# Mutations at the interface between a minibinder and a copper-binding protein

The target is a copper-binding protein from Achromobacter, and the sequence used may represent a single domain. Its binding site consists mainly of β-strands, which a 63-residue minibinder meets with two helices, a short strand and adjoining loops.

Target sequence: MKNQKSVFTPVARLAMAGLLAGTLAMPLAASARVVGAALTTATGKVTAVDQASRTITLQGENGNTVEIMAGPNVRNFQQIKPGDTLTLDYYESVAVAVRPAGSGAPEVVTETSSTRSPKGAMPAGAAGRQTTITAEIWHINKSANLVTLKGPQGGMRTIQVQDPALQARLQQLKEGDLVDFTITQAVAAAVRK

Starting binder: QFYFNKKPKGKNALKQMTLFMIYMQPIQMGNEEAAEDFLKLVKEKYGEEDYKELKKIIKEEFQ

All structures and effects on binding described here come from computation, not from measurement.

## The N-terminus and helix 2

Trial 1 makes Q1M at the binder's N-terminus and scores far below the starting design. Q1 hydrogen bonds to target S114, which a methionine side chain is poorly suited to do. The variant cannot be placed reliably on the target, so the lost bond is only a possible cause.

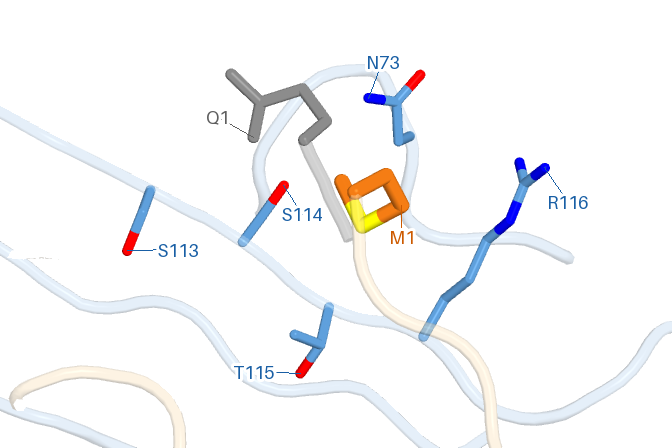
Q1M near target S114, T115 and R116, with the old side chain gray, the new one orange and target residues blue. In every panel, a dashed line is a polar contact in that particular model; some don't hold up in repeat predictions, and the text doesn't count them.

In trial 2, D37N in helix 2 is predicted to bind better and becomes the best design so far. Aspartate and asparagine both lie against target V34 and hydrogen bond to target Y91, so the contacts do not explain the gain. Removing a charge beside a nonpolar surface may help.

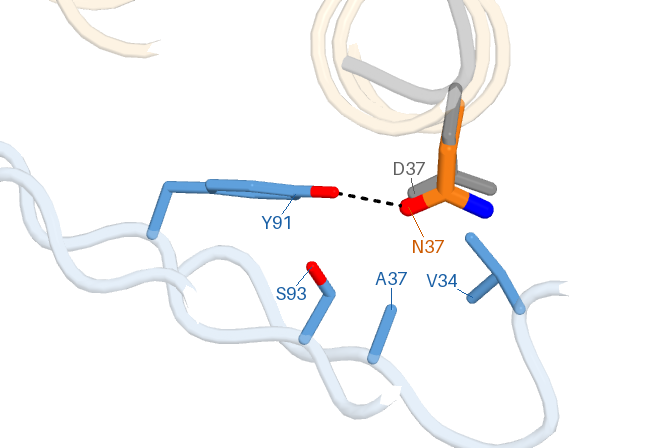
D37N with target V34, A37, Y91 and S93.

Trial 3 introduces K45Y, farther along helix 2, for a large predicted loss. K45 rests against target L39 and hydrogen bonds to its backbone. A rigid aromatic ring may fit less well than flexible lysine, although the variant gives no dependable model to check.

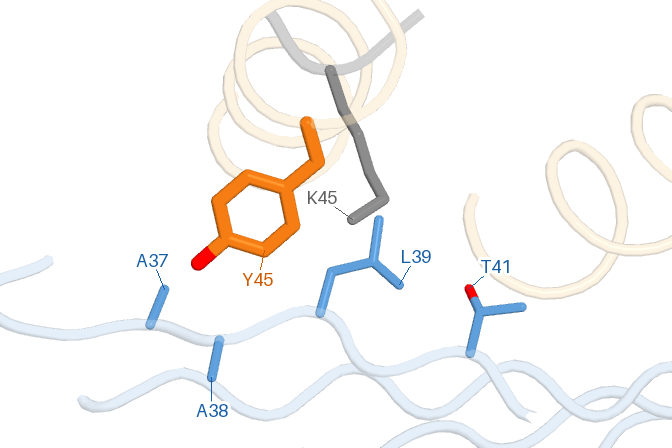
K45Y with target A37, A38, L39 and T41.

## Helix 1 and its neighbors

Trial 4 combines P26A/Q28E/M29Q/A34D and is predicted to bind much worse than the best design so far. Beforehand, in helix 1, P26 grazes target T184, Q28 hydrogen bonds to target T115, and M29 lies across target E111–S113 and G128–Q130. A34, in helix 2, sits against target T184, with a backbone hydrogen bond to target Y91. Added charge and polarity could disrupt this close packing, but the new placement is uncertain and no single mutation can be blamed.

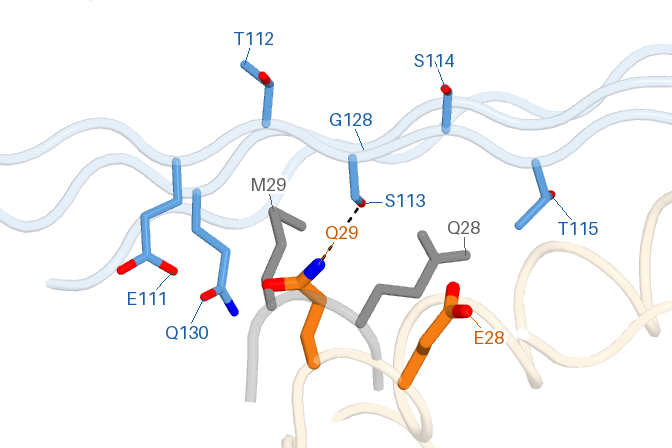
M29Q and Q28E with target E111–T115, G128 and Q130.

M21K, in trial 5, scores far below the best design so far. From the middle of helix 1, M21 covers target T115, A124, G125 and A188. These small residues offer nothing to balance a buried positive charge, which may be why no trustworthy complex emerges with lysine.

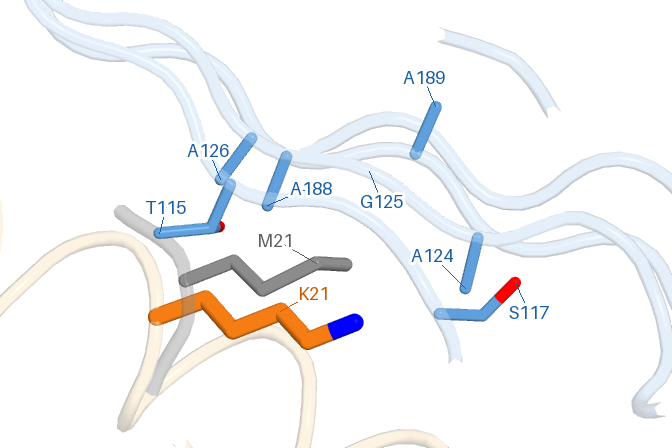
M21K with target T115, A124, G125 and A188.

Trial 6 tests K7R/M17P/M29K/E33S, giving a large predicted loss and no well-defined binding mode. In the parent, loop residue K7 skims target K119–A121, M17 touches target A124, M29 spans the target strands around S113 and G128, and E33 meets target A32. Proline within helix 1 and a charge at position 29 are both plausible causes, but the trial does not separate them.

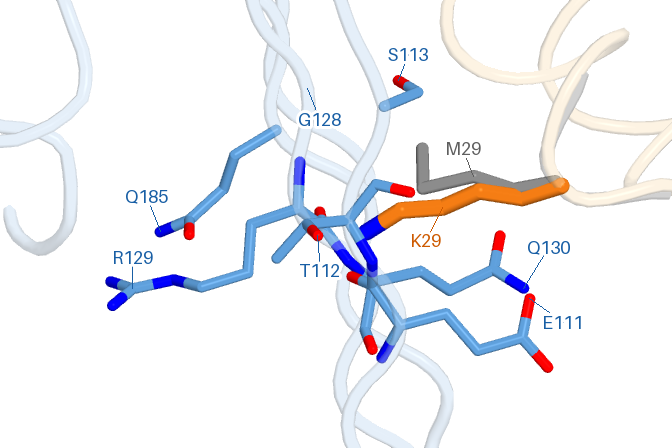
M29K, laid onto the earlier design's pose, with target E111–S113 and G128–Q130.

## The start of helix 2

In trial 7, E33L yields a predicted gain and is carried forward with D37N. Glutamate contacts only target A32, whereas leucine also reaches target R33 and V34. A branched nonpolar side chain probably covers this stretch more effectively.

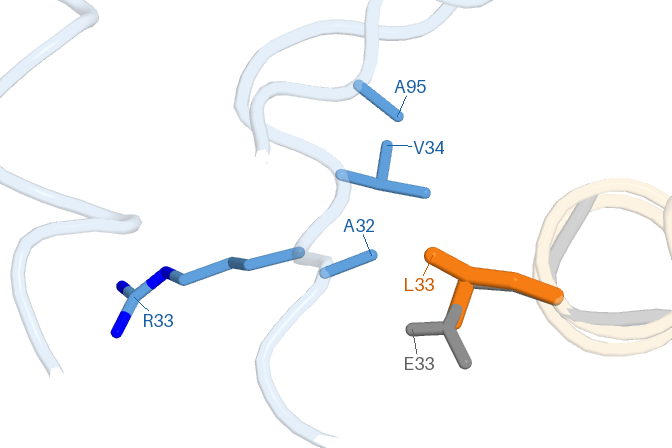
E33L with target A32, R33, V34 and A95.

Trial 8 makes N37M, which is predicted to bind much worse than the E33L/D37N design. Methionine keeps the contact with target V34 and adds target A37, but loses the hydrogen bond to target Y91. The binder shifts, gaining hydrogen bonds from its strand to target S114 and R116, while T18 and M21 leave target A189 and A188, respectively. Aspartate and asparagine both bond to target Y91, suggesting that this link helps position helix 2.

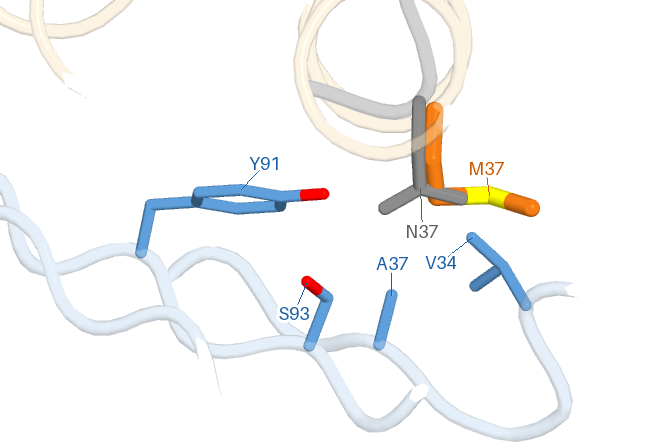
N37M with target V34, A37, Y91 and S93.

## Helix 1 and its flanking loops

With M29F, near the end of helix 1, trial 9 scores far below the best design so far. Methionine lies over target E111–S113 and G128–Q130, but phenylalanine finds no lasting contact. The binder moves, giving up packing against target A188 and A189 and the hydrogen bond from Q28 to target T115. The site appears to suit a slender, flexible chain better than a ring.

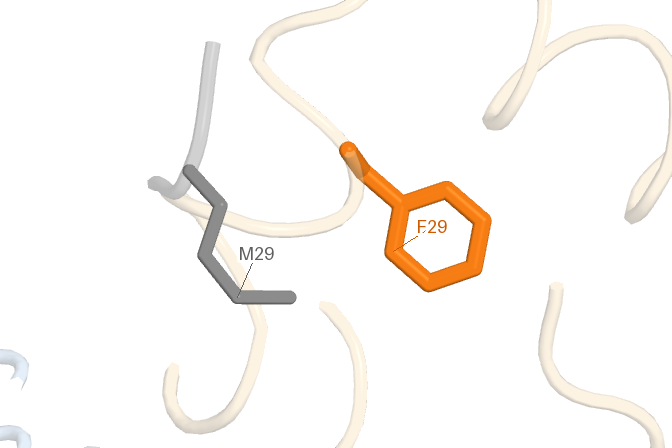
M29F, with the old binder laid onto the new pose.

Trial 10 places L14P early in helix 1; predicted binding is essentially unchanged, and the mutation is not kept. Leucine contacts target A190 and R192, while proline retains only the latter. Elsewhere, binder Y3 gains contact with target R116. Proline is often tolerated in a helix's first turn, which may apply here.

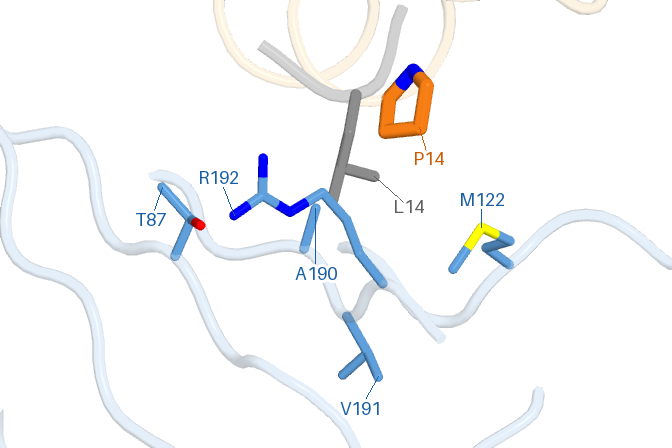
L14P with target M122, A190 and R192.

In trial 11, I22H in helix 1 brings a large predicted loss. Isoleucine sits among target D89, Y91 and A186–A188. Histidine keeps these neighbors, adds target Y90 and hydrogen bonds to the backbone of target D89. Binder Y46 also gains a bond to target D89, but T18 loses its own, and the contacts of T18 with target A189 and M21 with target A188 disappear. The polar ring seems to disturb the surrounding fit despite its added contacts.

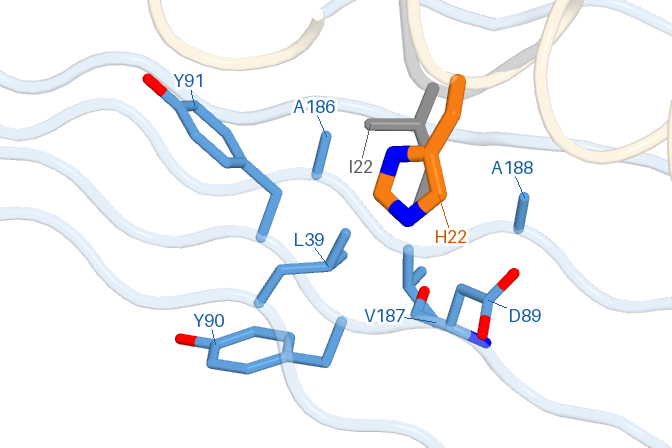
I22H with target D89–Y91 and A186–A188.

M17L, the helix 1 mutation of trial 12, scores about level with the best design so far and is not retained. Methionine only brushes target A124 and A190, while leucine settles against the former. Either nonpolar side chain appears adequate at this peripheral position.

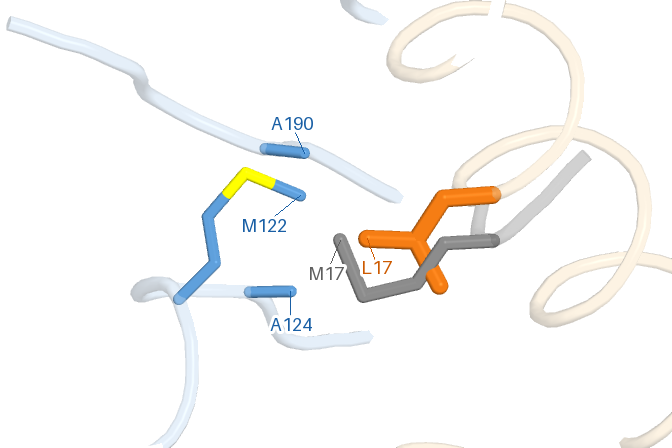
M17L with target M122, A124 and A190.

Trial 13 introduces N31D between helices 1 and 2, and the variant is predicted to bind much worse. Asparagine hydrogen bonds to target Q130 and T184. Aspartate keeps only the bond to Q130, and a new contact between binder F2 and target T115 does not compensate. The cause may be that aspartate adds a charge and lacks the amide's hydrogen bond donor.

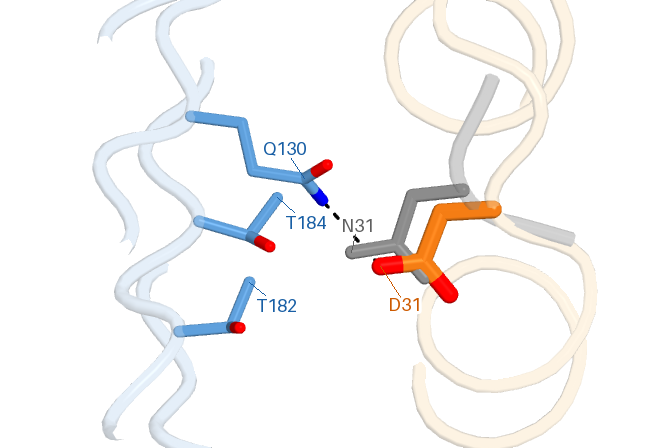
N31D with target Q130, T182 and T184.

Trial 14 combines P8F/L14P/M24T/F62L and scores above the best design so far, so all four mutations are kept. In helix 1, T24 hydrogen bonds to target T115, which methionine hardly reached, and P14 contacts target M122 and R192 in place of leucine's A190 and R192. In the loop, F8 lightly touches target M122, whereas P8 had no persistent contact. Position 62, in helix 3, stays off the interface. Binder Q1 gains a hydrogen bond to target S114 and contact with target R116, while K45 loses its bond to target L39. The T24 bond is a plausible contributor, but only L14P has been tried alone, with a neutral result, so the gain belongs to the set.

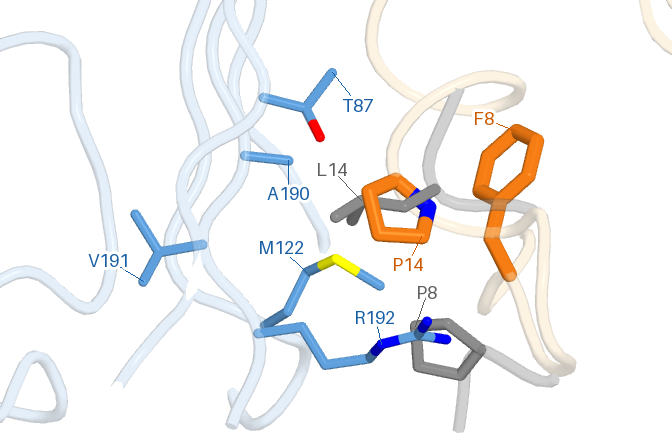
L14P and P8F with target M122, A190 and R192.

In trial 15, T18L in helix 1 produces no clear predicted change and is not adopted. Leucine gives up threonine's hydrogen bond to target D89, keeps the contacts with target A188–A190 and leans against target T87 and D89. Binder K45 regains its bond to the backbone of target L39. These additions may offset the lost bond.

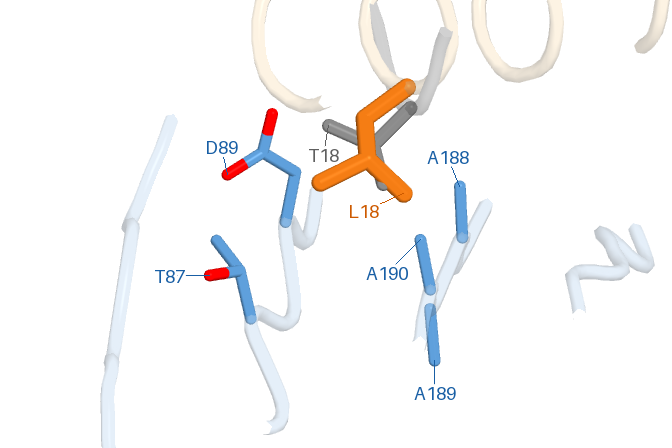
T18L with target T87, D89 and A188–A190.

## The complete interface

The best design overall comes from trial 14 and carries P8F/L14P/M24T/E33L/D37N/F62L. It is predicted to bind far better than the starting design, and its interface is modelled with confidence.

Final binder: QFYFNKKFKGKNAPKQMTLFMIYTQPIQMGNELAAENFLKLVKEKYGEEDYKELKKIIKEELQ

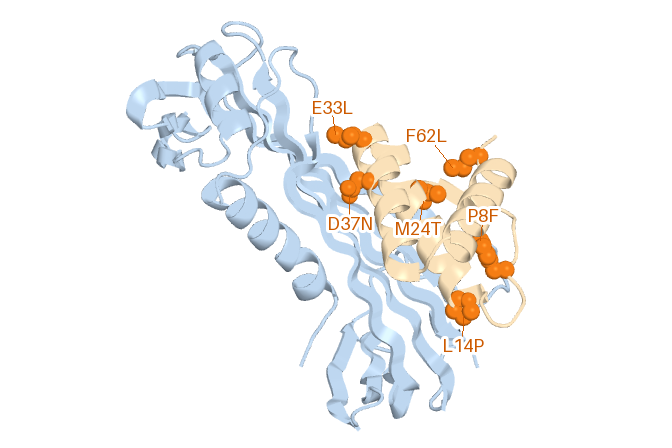
The final complex, with the target pale blue, the binder pale orange and side chains that differ from the start as orange spheres.

The predictions favor a binder whose first helix lays nonpolar, nonaromatic side chains across the target strands: M21 near target A124 and G125, I22 between target Y91 and A188, and M29 near target G128. Binder F38 and L41 extend this packing to target L39 and Y91, although neither is varied. Leucine is preferred to glutamate at binder position 33.

Around this core, the predictions favor neutral hydrogen-bonding groups: Q1 for target S114, N31 for target Q130 and T184, and N37 for target Y91. Binder T24, Q25 and Q28 bond to target T115, and the F2 backbone pairs with target S114 and R116, but their separate contributions are untested. Binder positions 14, 17 and 18 tolerate the single substitutions tried.

The binder changes that the predictions argue against are lysine at 21, aspartate at 31, rings at 22, 29 or 45, and methionine in place of the amides at 1 and 37. Added contacts are not expected to help when they come at the cost of helix 1's fit against target A188 and A189.